A nanobody against an eL8/eL30/eS12/Gadd45 domain protein

The starting design is a 116-residue nanobody modelled with all three CDR loops against the helices and strands of its target, a ribosomal protein eL8/eL30/eS12/Gadd45 domain-containing protein. Numbering is sequential along each chain. Every structure here is predicted, and each mutation's effect comes from comparing computed interfaces, not from experiment.

Target: MNLQNLGLLKKAGKIIVGRKAIKYKKKKIKLIILARDLSYRSRRDIQLFAEKNGIDIIIGPTMSEIGEALGSRPVGIIGVCGPYHSLILRK

Starting design: EVQLVESGGGLVQAGGSLRLFCAASGFTFELIRMAWLRQAPGKRREWVALIYSLGDTNYADSVKDRFTISRDNAKNTVSLQMNSLKPEDTAIYFCARYFFQRFDLWGQGTQVTVSS

A model of the two together, with the target as the first chain:
Amino acid sequence: MNLQNLGLLKKAGKIIVGRKAIKYKKKKIKLIILARDLSYRSRRDIQLFAEKNGIDIIIGPTMSEIGEALGSRPVGIIGVCGPYHSLILRK
Amino acid sequence: EVQLVESGGGLVQAGGSLRLFCAASGFTFELIRMAWLRQAPGKRREWVALIYSLGDTNYADSVKDRFTISRDNAKNTVSLQMNSLKPEDTAIYFCARYFFQRFDLWGQGTQVTVSS
């Protein structure tokens, strides 16, 4: 995953952080990124939510790595509003 | 490399059964919705069955109660059990993944022919 592009999307207002915000804004979210060190229970809860709403999921890096890319504390769950191919596709 | 490979097709008499298999590789299979689609001669590809990552399923009305989709996350496989087969079930059957808001990856397909 391209962490520099994640930071740019945050600055453009295209990143939603946290479980509550993602559920509130579900219609705008195209992709959910789960930290690879997210607990199994949290991962499973978000898998169920995403499937019910037709949202794609990927495993990203650790919570600390995501937090650093966003200029924030460690983050386990983020949503992407809009095109996300640049985060996933090979450089 | 991301890849799907179907198998298990063949010729079967009406009323018979077949089981199709799909082997997946190159992606985090346990997070991905998977499907079977089919294409009869001269017709458009149509959706048959869908299985969600946690096991929930949906079926096209034409196959409901006759077909069962299942997955094995340990083996990275999707299966389609087809019972009470009819001549109109004759088609090439494709395993597909749903990602990027579409069915973005397909196998080569496996032929199922149901004779009367």
């Amino acid at each position: 995953m391209n962490l520099q592009n994640l930071g740019l999307l945050k600055k453009a207002g295209k990143i939603i952080v946290g479980r509550k915000a993602i559920k509130y804004k579900k219609k705008k979210i195209k992709l959910i990124i789960l930290a690879r060190d997210l607990s199994y229970r949290s991962r499973r809860d978000i898998q169920l939510f995403a499937e019910k709403n037709g949202i794609d999921i990927i495993i990203g890096p650790t919570m600390s790595e995501i937090g650093e890319a966003l200029g924030s504390r460690p983050v386990g769950i983020i949503g992407v509003c809009g095109p996300y191919h640049s985060l996933i596709l090979r450089k | 490399e991301v890849q799907l490979v179907e198998s298990g097709g063949g010729l079967v008499q009406a009323g018979g059964s077949l089981r199709l298999f799909c082997a997946a590789s190159g992606f985090t299979f346990e997070l991905i919705r998977m499907a079977w689609l089919r294409q009869a001669p001269g017709k458009r590809r149509e959706w048959v069955a869908l299985i969600y990552s946690l096991g929930d399923t949906n079926y096209a009305d034409s196959v409901k109660d006759r077909f069962t989709i299942s997955r094995d996350n340990a083996k990275n496989t999707v299966s389609l059990q087809m019972n009470s087969l009819k001549p109109e079930d004759t088609a090439i059957y494709f395993c597909a993944r749903y990602f990027f808001q579409r069915f973005d990856l397909w196998g080569q397909g496996t032929q199922v022919t149901v004779s009367s």

In CDR1, Glu30 and Arg33 form salt bridges with target Arg43 and Asp56 respectively, and Leu31 rests against target Gln47 and Ile59. In CDR2, Tyr52 lies against target Glu51, Ser53 hydrogen-bonds to target Gln47 and Glu51, and Leu54 covers target Gln47 and Leu48. In CDR3, Phe99 meets target Asp56, Ile58 and Ile88, while Phe100 makes a backbone hydrogen bond to target Asp56 and lies against target Tyr84, His85, Ile88 and Leu89. Each design is compared with the reference, the best so far, which is initially this one. Mutations always refer to the nanobody.

The first design carries L31I, S53H and F99V and is expected to be a weaker binder. No reliable pose emerges, so its new contacts are unknown. Valine has less reach than Phe99 toward target Ile58 and Ile88, isoleucine reshapes the contact with target Ile59, and histidine replaces a small hydrogen-bonding side chain. Any of these could be responsible.

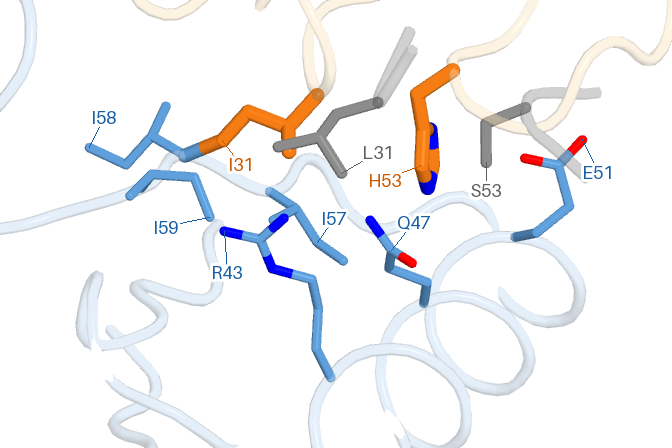
L31I and S53H near target Gln47, Glu51 and Ile59, with old side chains gray, new ones orange and target residues blue. These views use one predicted model apiece and draw its polar contacts as dashes; the description keeps to bonds found in a majority of the models.

Combining Y52R, S53N and R102H is predicted to diminish binding. Arginine could complement target Glu51 and asparagine can still form hydrogen bonds, yet the model cannot place this nanobody with confidence. Arg102 in CDR3 only grazes target His85, so the contacts offer no clear explanation.

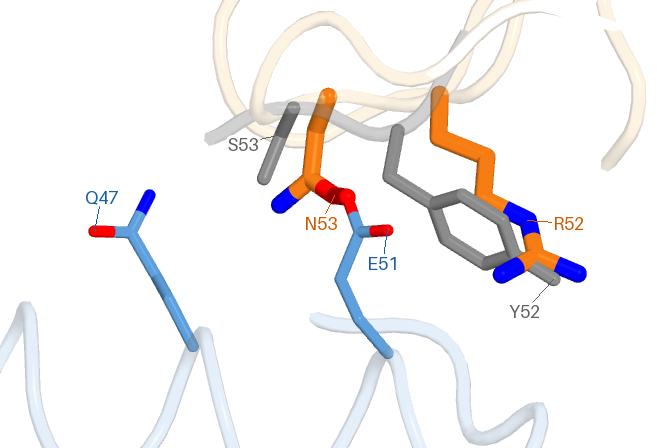
S53N and Y52R with target Gln47 and Glu51.

With S53M alone, the nanobody is expected to be a weaker binder. Methionine lacks the hydroxyl that serine offers to target Gln47 and Glu51, and the pose becomes uncertain. In this background, the added nonpolar surface apparently does not make up for the loss.

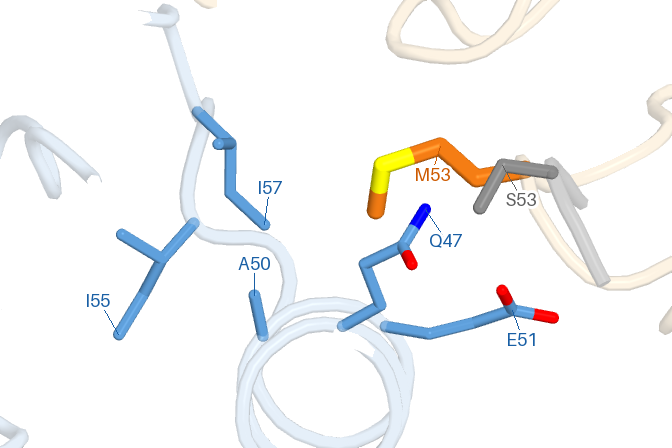
S53M among target Gln47, Ala50, Glu51 and Ile57.

L54F, F99R and F100Y together are predicted to diminish binding, and they leave no dependable pose. A ring replaces the leucine beside target Leu48, a charge enters the space by target Ile58, and a hydroxyl is added to the ring near target Ile88 and Leu89. Each could disturb nonpolar packing, although their effects cannot be separated.

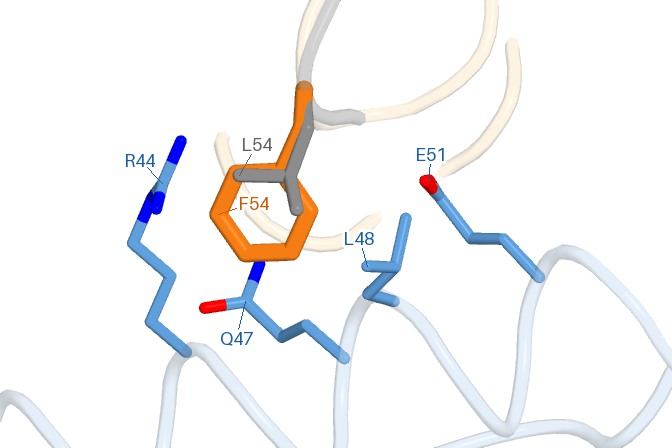
L54F, overlaid on the reference pose, near target Gln47, Leu48 and Glu51.

A design with L31A, S53Q and Y98L is expected to be a weaker binder. Its placement is unresolved. Alanine removes most of the side chain that meets target Gln47 and Ile59, and glutamine holds its polar group farther out than serine does. Tyr98 in CDR3 hardly reaches target Asp56, so any effect there may be indirect.

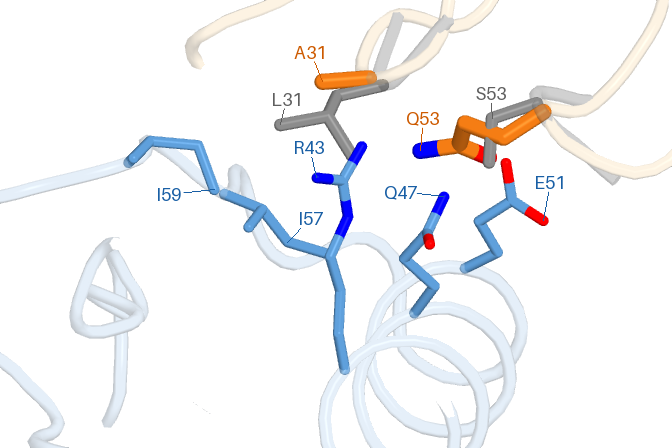
L31A and S53Q, overlaid on the reference pose, with target Gln47, Glu51 and Ile59.

Introducing Y52R, S53Y and F100W is predicted to diminish binding. The serine by target Gln47 and the phenylalanine by target His85 both give way to larger residues, while the neighbour of target Glu51 gains a charge. Crowding is possible, but there is no trustworthy pose in which to check it.

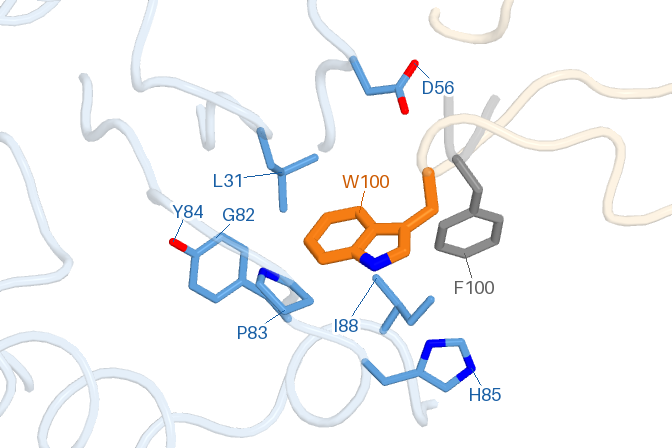
F100W near target Asp56, Tyr84, His85 and Ile88.

The single mutation Y52K is predicted to leave binding about the same, and it is not carried forward. Lysine lies against target Glu51 as tyrosine does, without forming a salt bridge. The aromatic ring therefore seems dispensable, and a nearby opposite charge brings no evident gain by itself.

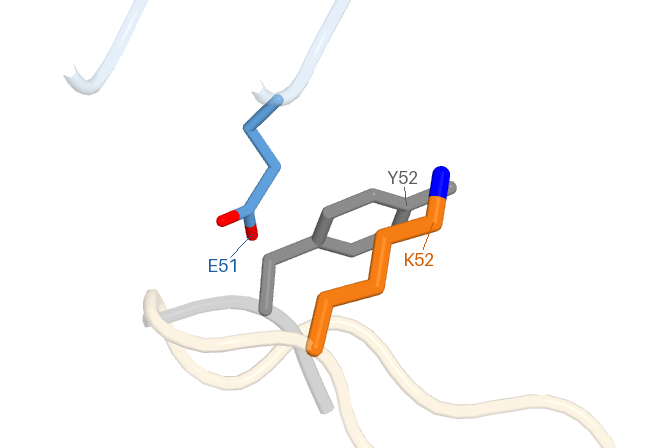
Y52K beside target Glu51.

S53T, F99R and F100A yield what is expected to be a weaker binder, with no settled position on the target. Threonine keeps a hydroxyl, but CDR3 loses both rings that cover target Ile58, Ile88 and Leu89. Arginine might pair with target Asp56, yet it would be a poor partner for the neighbouring isoleucines.

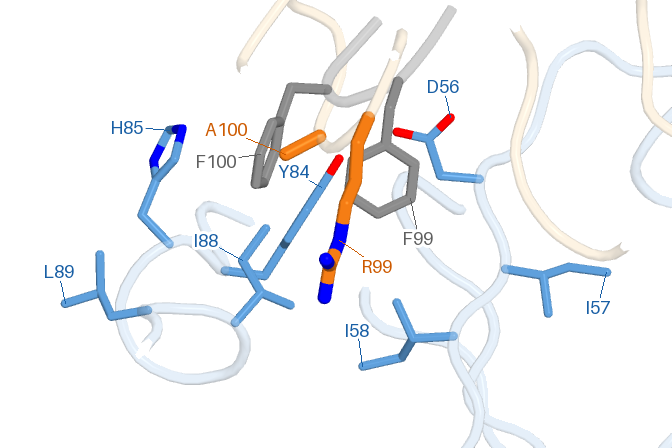
F100A and F99R near target Asp56, Ile58, His85 and Ile88.

The combination of S53R, F99N and Q101D is also predicted to diminish binding. Arginine is far longer than the serine by target Glu51, and asparagine offers little to target Ile58. Gln101 in CDR3 brushes target Lys30, Gly54, Asp56 and Tyr84, so aspartate there could meet both attraction and repulsion. With the pose undetermined, these remain conjectures.

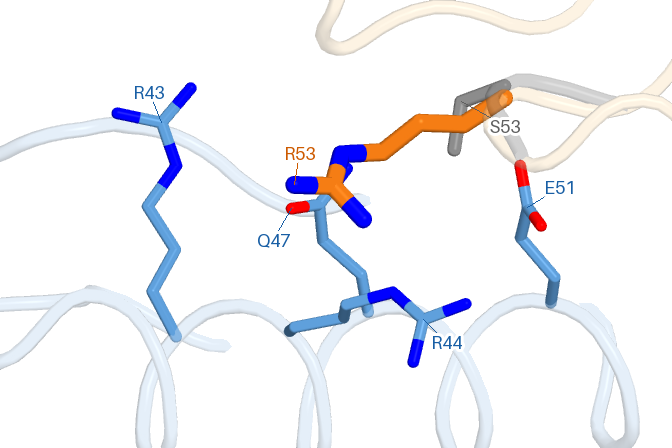
S53R, overlaid on the reference pose, near target Arg43, Gln47 and Glu51.

With Y52H, S53D and F99Y, the design is expected to be a weaker binder. The model finds no convincing arrangement. Aspartate puts a negative charge where serine bonds to target Glu51, a plausible source of repulsion, while tyrosine brings a hydroxyl toward the target's isoleucines. The part played by histidine is unknown.

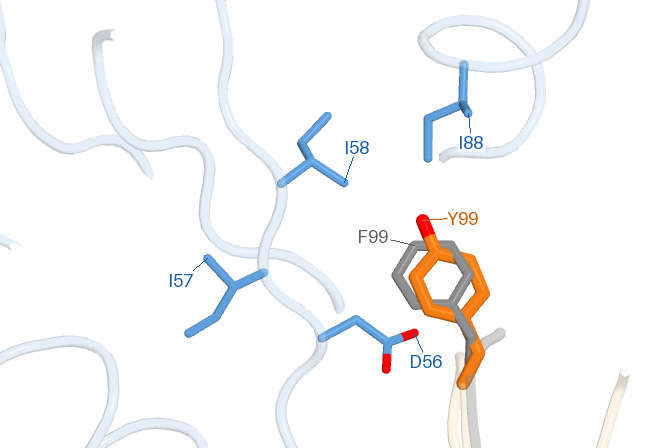
F99Y, overlaid on the reference pose, with target Asp56, Ile58 and Ile88.

Combining Y52R, S53M and F100L is predicted to boost binding, and this design becomes the reference. Met53 keeps the backbone hydrogen bond to target Glu51 and trades serine's side-chain bonds for packing against target Gln47, Ala50, Glu51 and Ile57. Arg52 stays against target Glu51, and the nanobody's Leu31 now also reaches target Ile57. Leu100 retains the backbone bond to target Asp56 and the contact with His85, but gives up Tyr84, Ile88 and Leu89.

Since S53M alone is unfavourable, its effect evidently depends on the accompanying mutations. The smaller residue at 100 may let the nanobody settle so that methionine fits, but no design isolates that change.

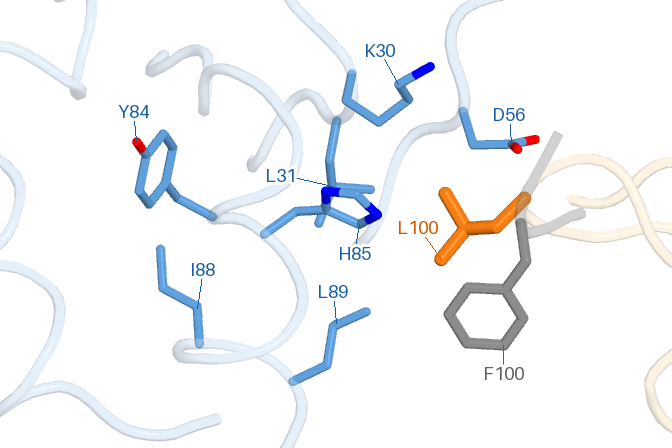
F100L near target Lys30, Asp56, His85 and Ile88.

Adding R33K, R52K and Q101G gives a design that is expected to be a stronger binder, and all three are carried forward. Lys33 preserves the salt bridge to target Asp56, and Lys52 remains against target Glu51. Gly101 keeps only a glancing contact with target Asp56, where glutamine also skims target Lys30. Such small differences do not explain the gain, though glycine may ease the CDR3 backbone into place.

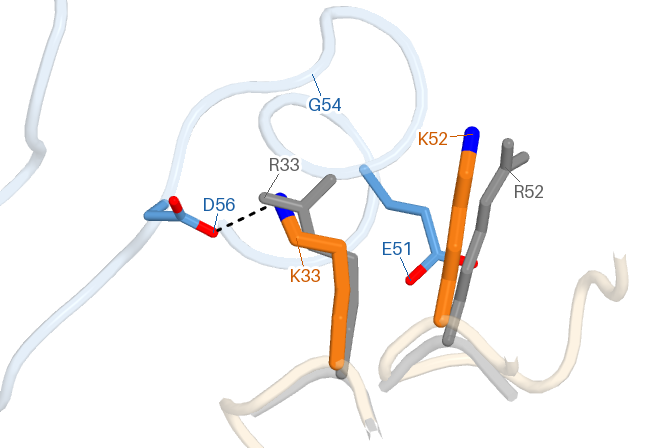
R33K and R52K with target Glu51, Gly54 and Asp56.

K33S on its own is predicted to diminish binding sharply. Serine is too short and lacks the charge to replace lysine's salt bridge with target Asp56, and the model loses confidence in the pose. As both arginine and lysine form this bridge, a long, positive side chain appears to be what the position needs.

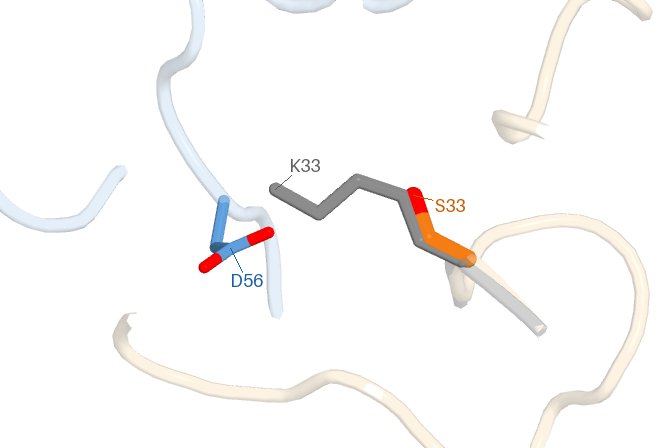
K33S, overlaid on the reference pose, beside target Asp56.

A design with M53S, D56S and L100F is expected to be a much weaker binder. It removes the nanobody's own Asp56, a CDR2 residue close to the like charge of target Glu51, which should relieve repulsion. However, it also removes methionine's reach to target Ala50 and Ile57 and restores a ring where Leu100 now meets target Lys30 and His85. No firm pose results, suggesting that the original residues at 53 and 100 may not suit this background.

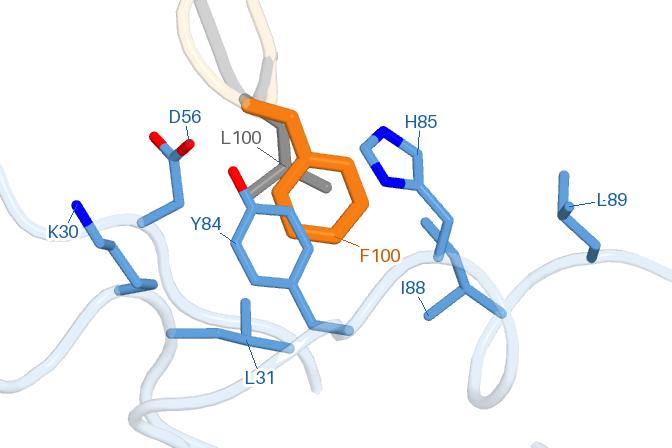
L100F near target Lys30, Asp56, His85 and Ile88.

The lone mutation L54R is predicted to diminish binding greatly. In the reference, Leu54 lies against target Leu48 and Glu51 and makes a backbone hydrogen bond to the latter. Arginine might seem a good partner for the glutamate, but the nanobody can no longer be placed reliably. Nonpolar contact with target Leu48 probably matters more here than opposite charge.

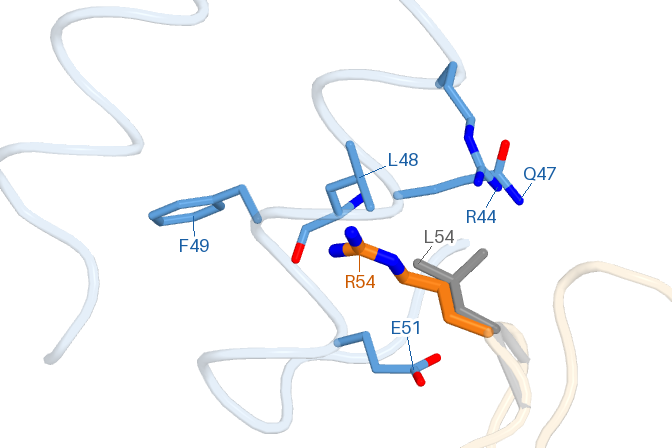
L54R, overlaid on the reference pose, near target Gln47, Leu48 and Glu51.

M53Y, G55S and D56S produce what is expected to be a weaker binder, although the pose holds. Tyr53 keeps methionine's contacts and adds hydrogen bonds to the backbone of target Glu51 and Ile55. Ser56 replaces the like-charge approach to target Glu51 with a hydrogen bond, and Ser55, like glycine, only skirts that residue. These apparently favourable contacts do not explain the result. Losing glycine could strain CDR2, or the ring could fit less comfortably.

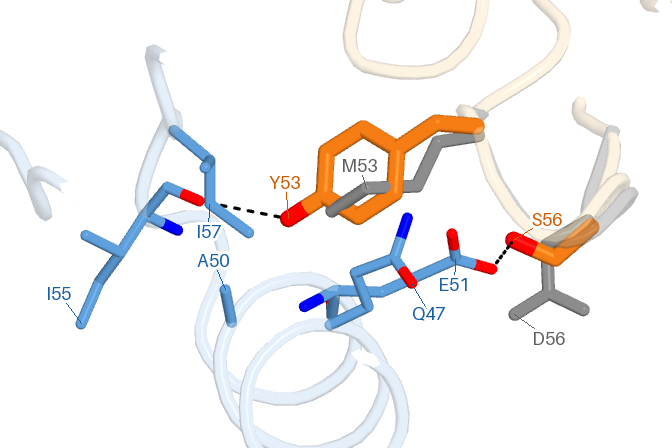
M53Y and D56S with target Gln47, Ala50, Glu51, Ile55 and Ile57.

I32S is predicted to boost binding, and it joins the reference. Neither isoleucine nor serine at this CDR1 position makes steady contact with the target, so the benefit is presumably indirect. A smaller residue may help the loop present its neighbours, Leu31 and Lys33.

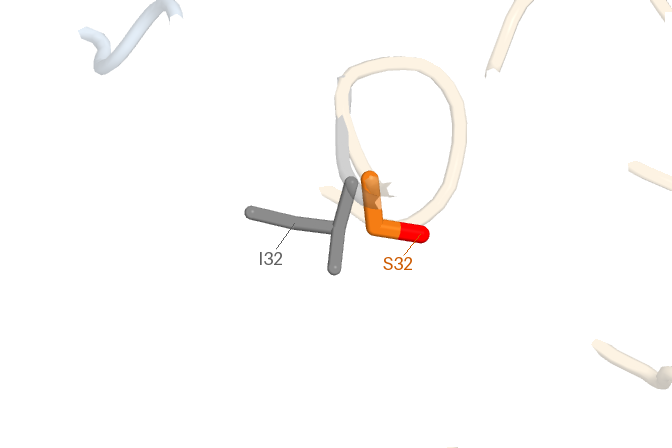
I32S, with no target residue close enough to be drawn.

With E30D, K52N and L100H, the nanobody is expected to be a far weaker binder. Aspartate shortens the side chain that bridges to target Arg43, asparagine shortens and neutralises the one against target Glu51, and histidine puts a polar ring by target Lys30 and His85. The pose is too uncertain to show which matters most.

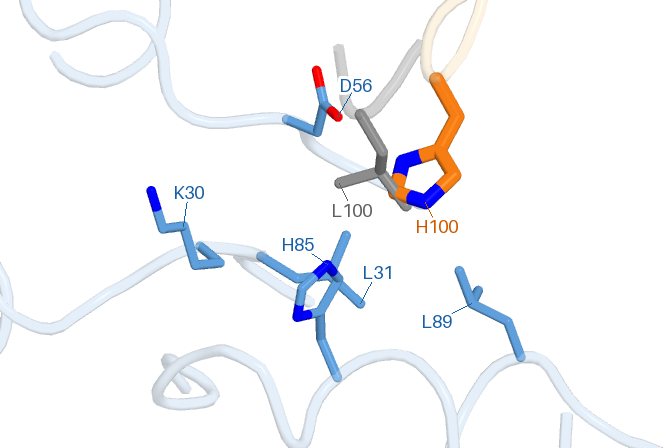
L100H near target Lys30, Asp56 and His85.

L54V, F99L and L100K are together predicted to diminish binding severely, with no credible pose. Valine has less reach toward target Leu48, and leucine replaces the ring that now meets target Leu31, Asp56 and Ile58. Lysine at 100 could be repelled by target Lys30. The loss cannot be assigned to any one of them.

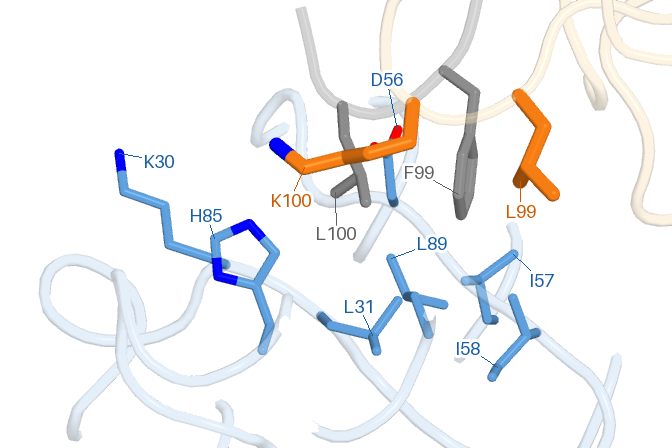
L100K and F99L near target Lys30, Leu31, Asp56, Ile58 and His85.

The best design overall carries I32S, R33K, Y52K, S53M, F100L and Q101G. It is expected to be a much stronger binder than the starting design, although its interface is predicted with only moderate confidence.

Final design: EVQLVESGGGLVQAGGSLRLFCAASGFTFELSKMAWLRQAPGKRREWVALIKMLGDTNYADSVKDRFTISRDNAKNTVSLQMNSLKPEDTAIYFCARYFLGRFDLWGQGTQVTVSS

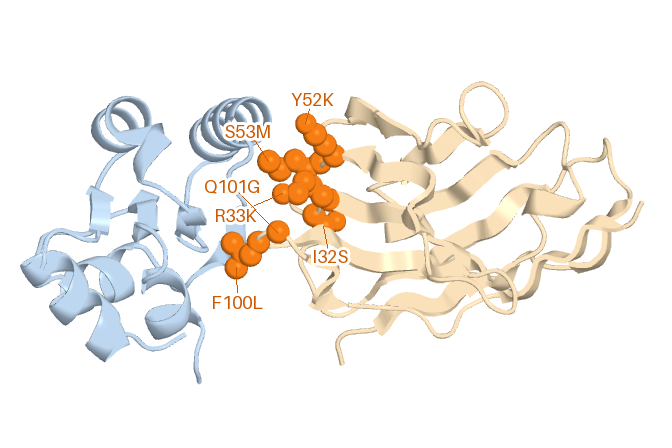
The whole final complex, with the target pale blue, the nanobody pale orange and side chains that differ from the start as orange spheres.

For this target, the predictions most clearly favour a long, positive side chain at nanobody position 33, paired with target Asp56, and a nonpolar leucine at 54 against target Leu48. They favour methionine at 53, reaching target Ala50 and Ile57, when it is accompanied by leucine at 100 and arginine or lysine at 52. Backbone hydrogen bonds from 53 and 54 to target Glu51, and from 100 to target Asp56, hold these loops in the modelled pose. Away from direct packing, serine is favoured at 32, and glycine at 101 belongs to a favourable combination.

The best design also retains Glu30 against target Arg43, Leu31 against target Ile57 and Ile59, and Phe99 against target Ile58, though these are only ever mutated alongside other residues. The predictions argue against removing the charge at 33 or placing arginine at 54 and, less directly, against polar replacements at 99 and 100. Around target Glu51, they give no reason to assume that an added opposite charge or extra hydrogen bonds will improve a design.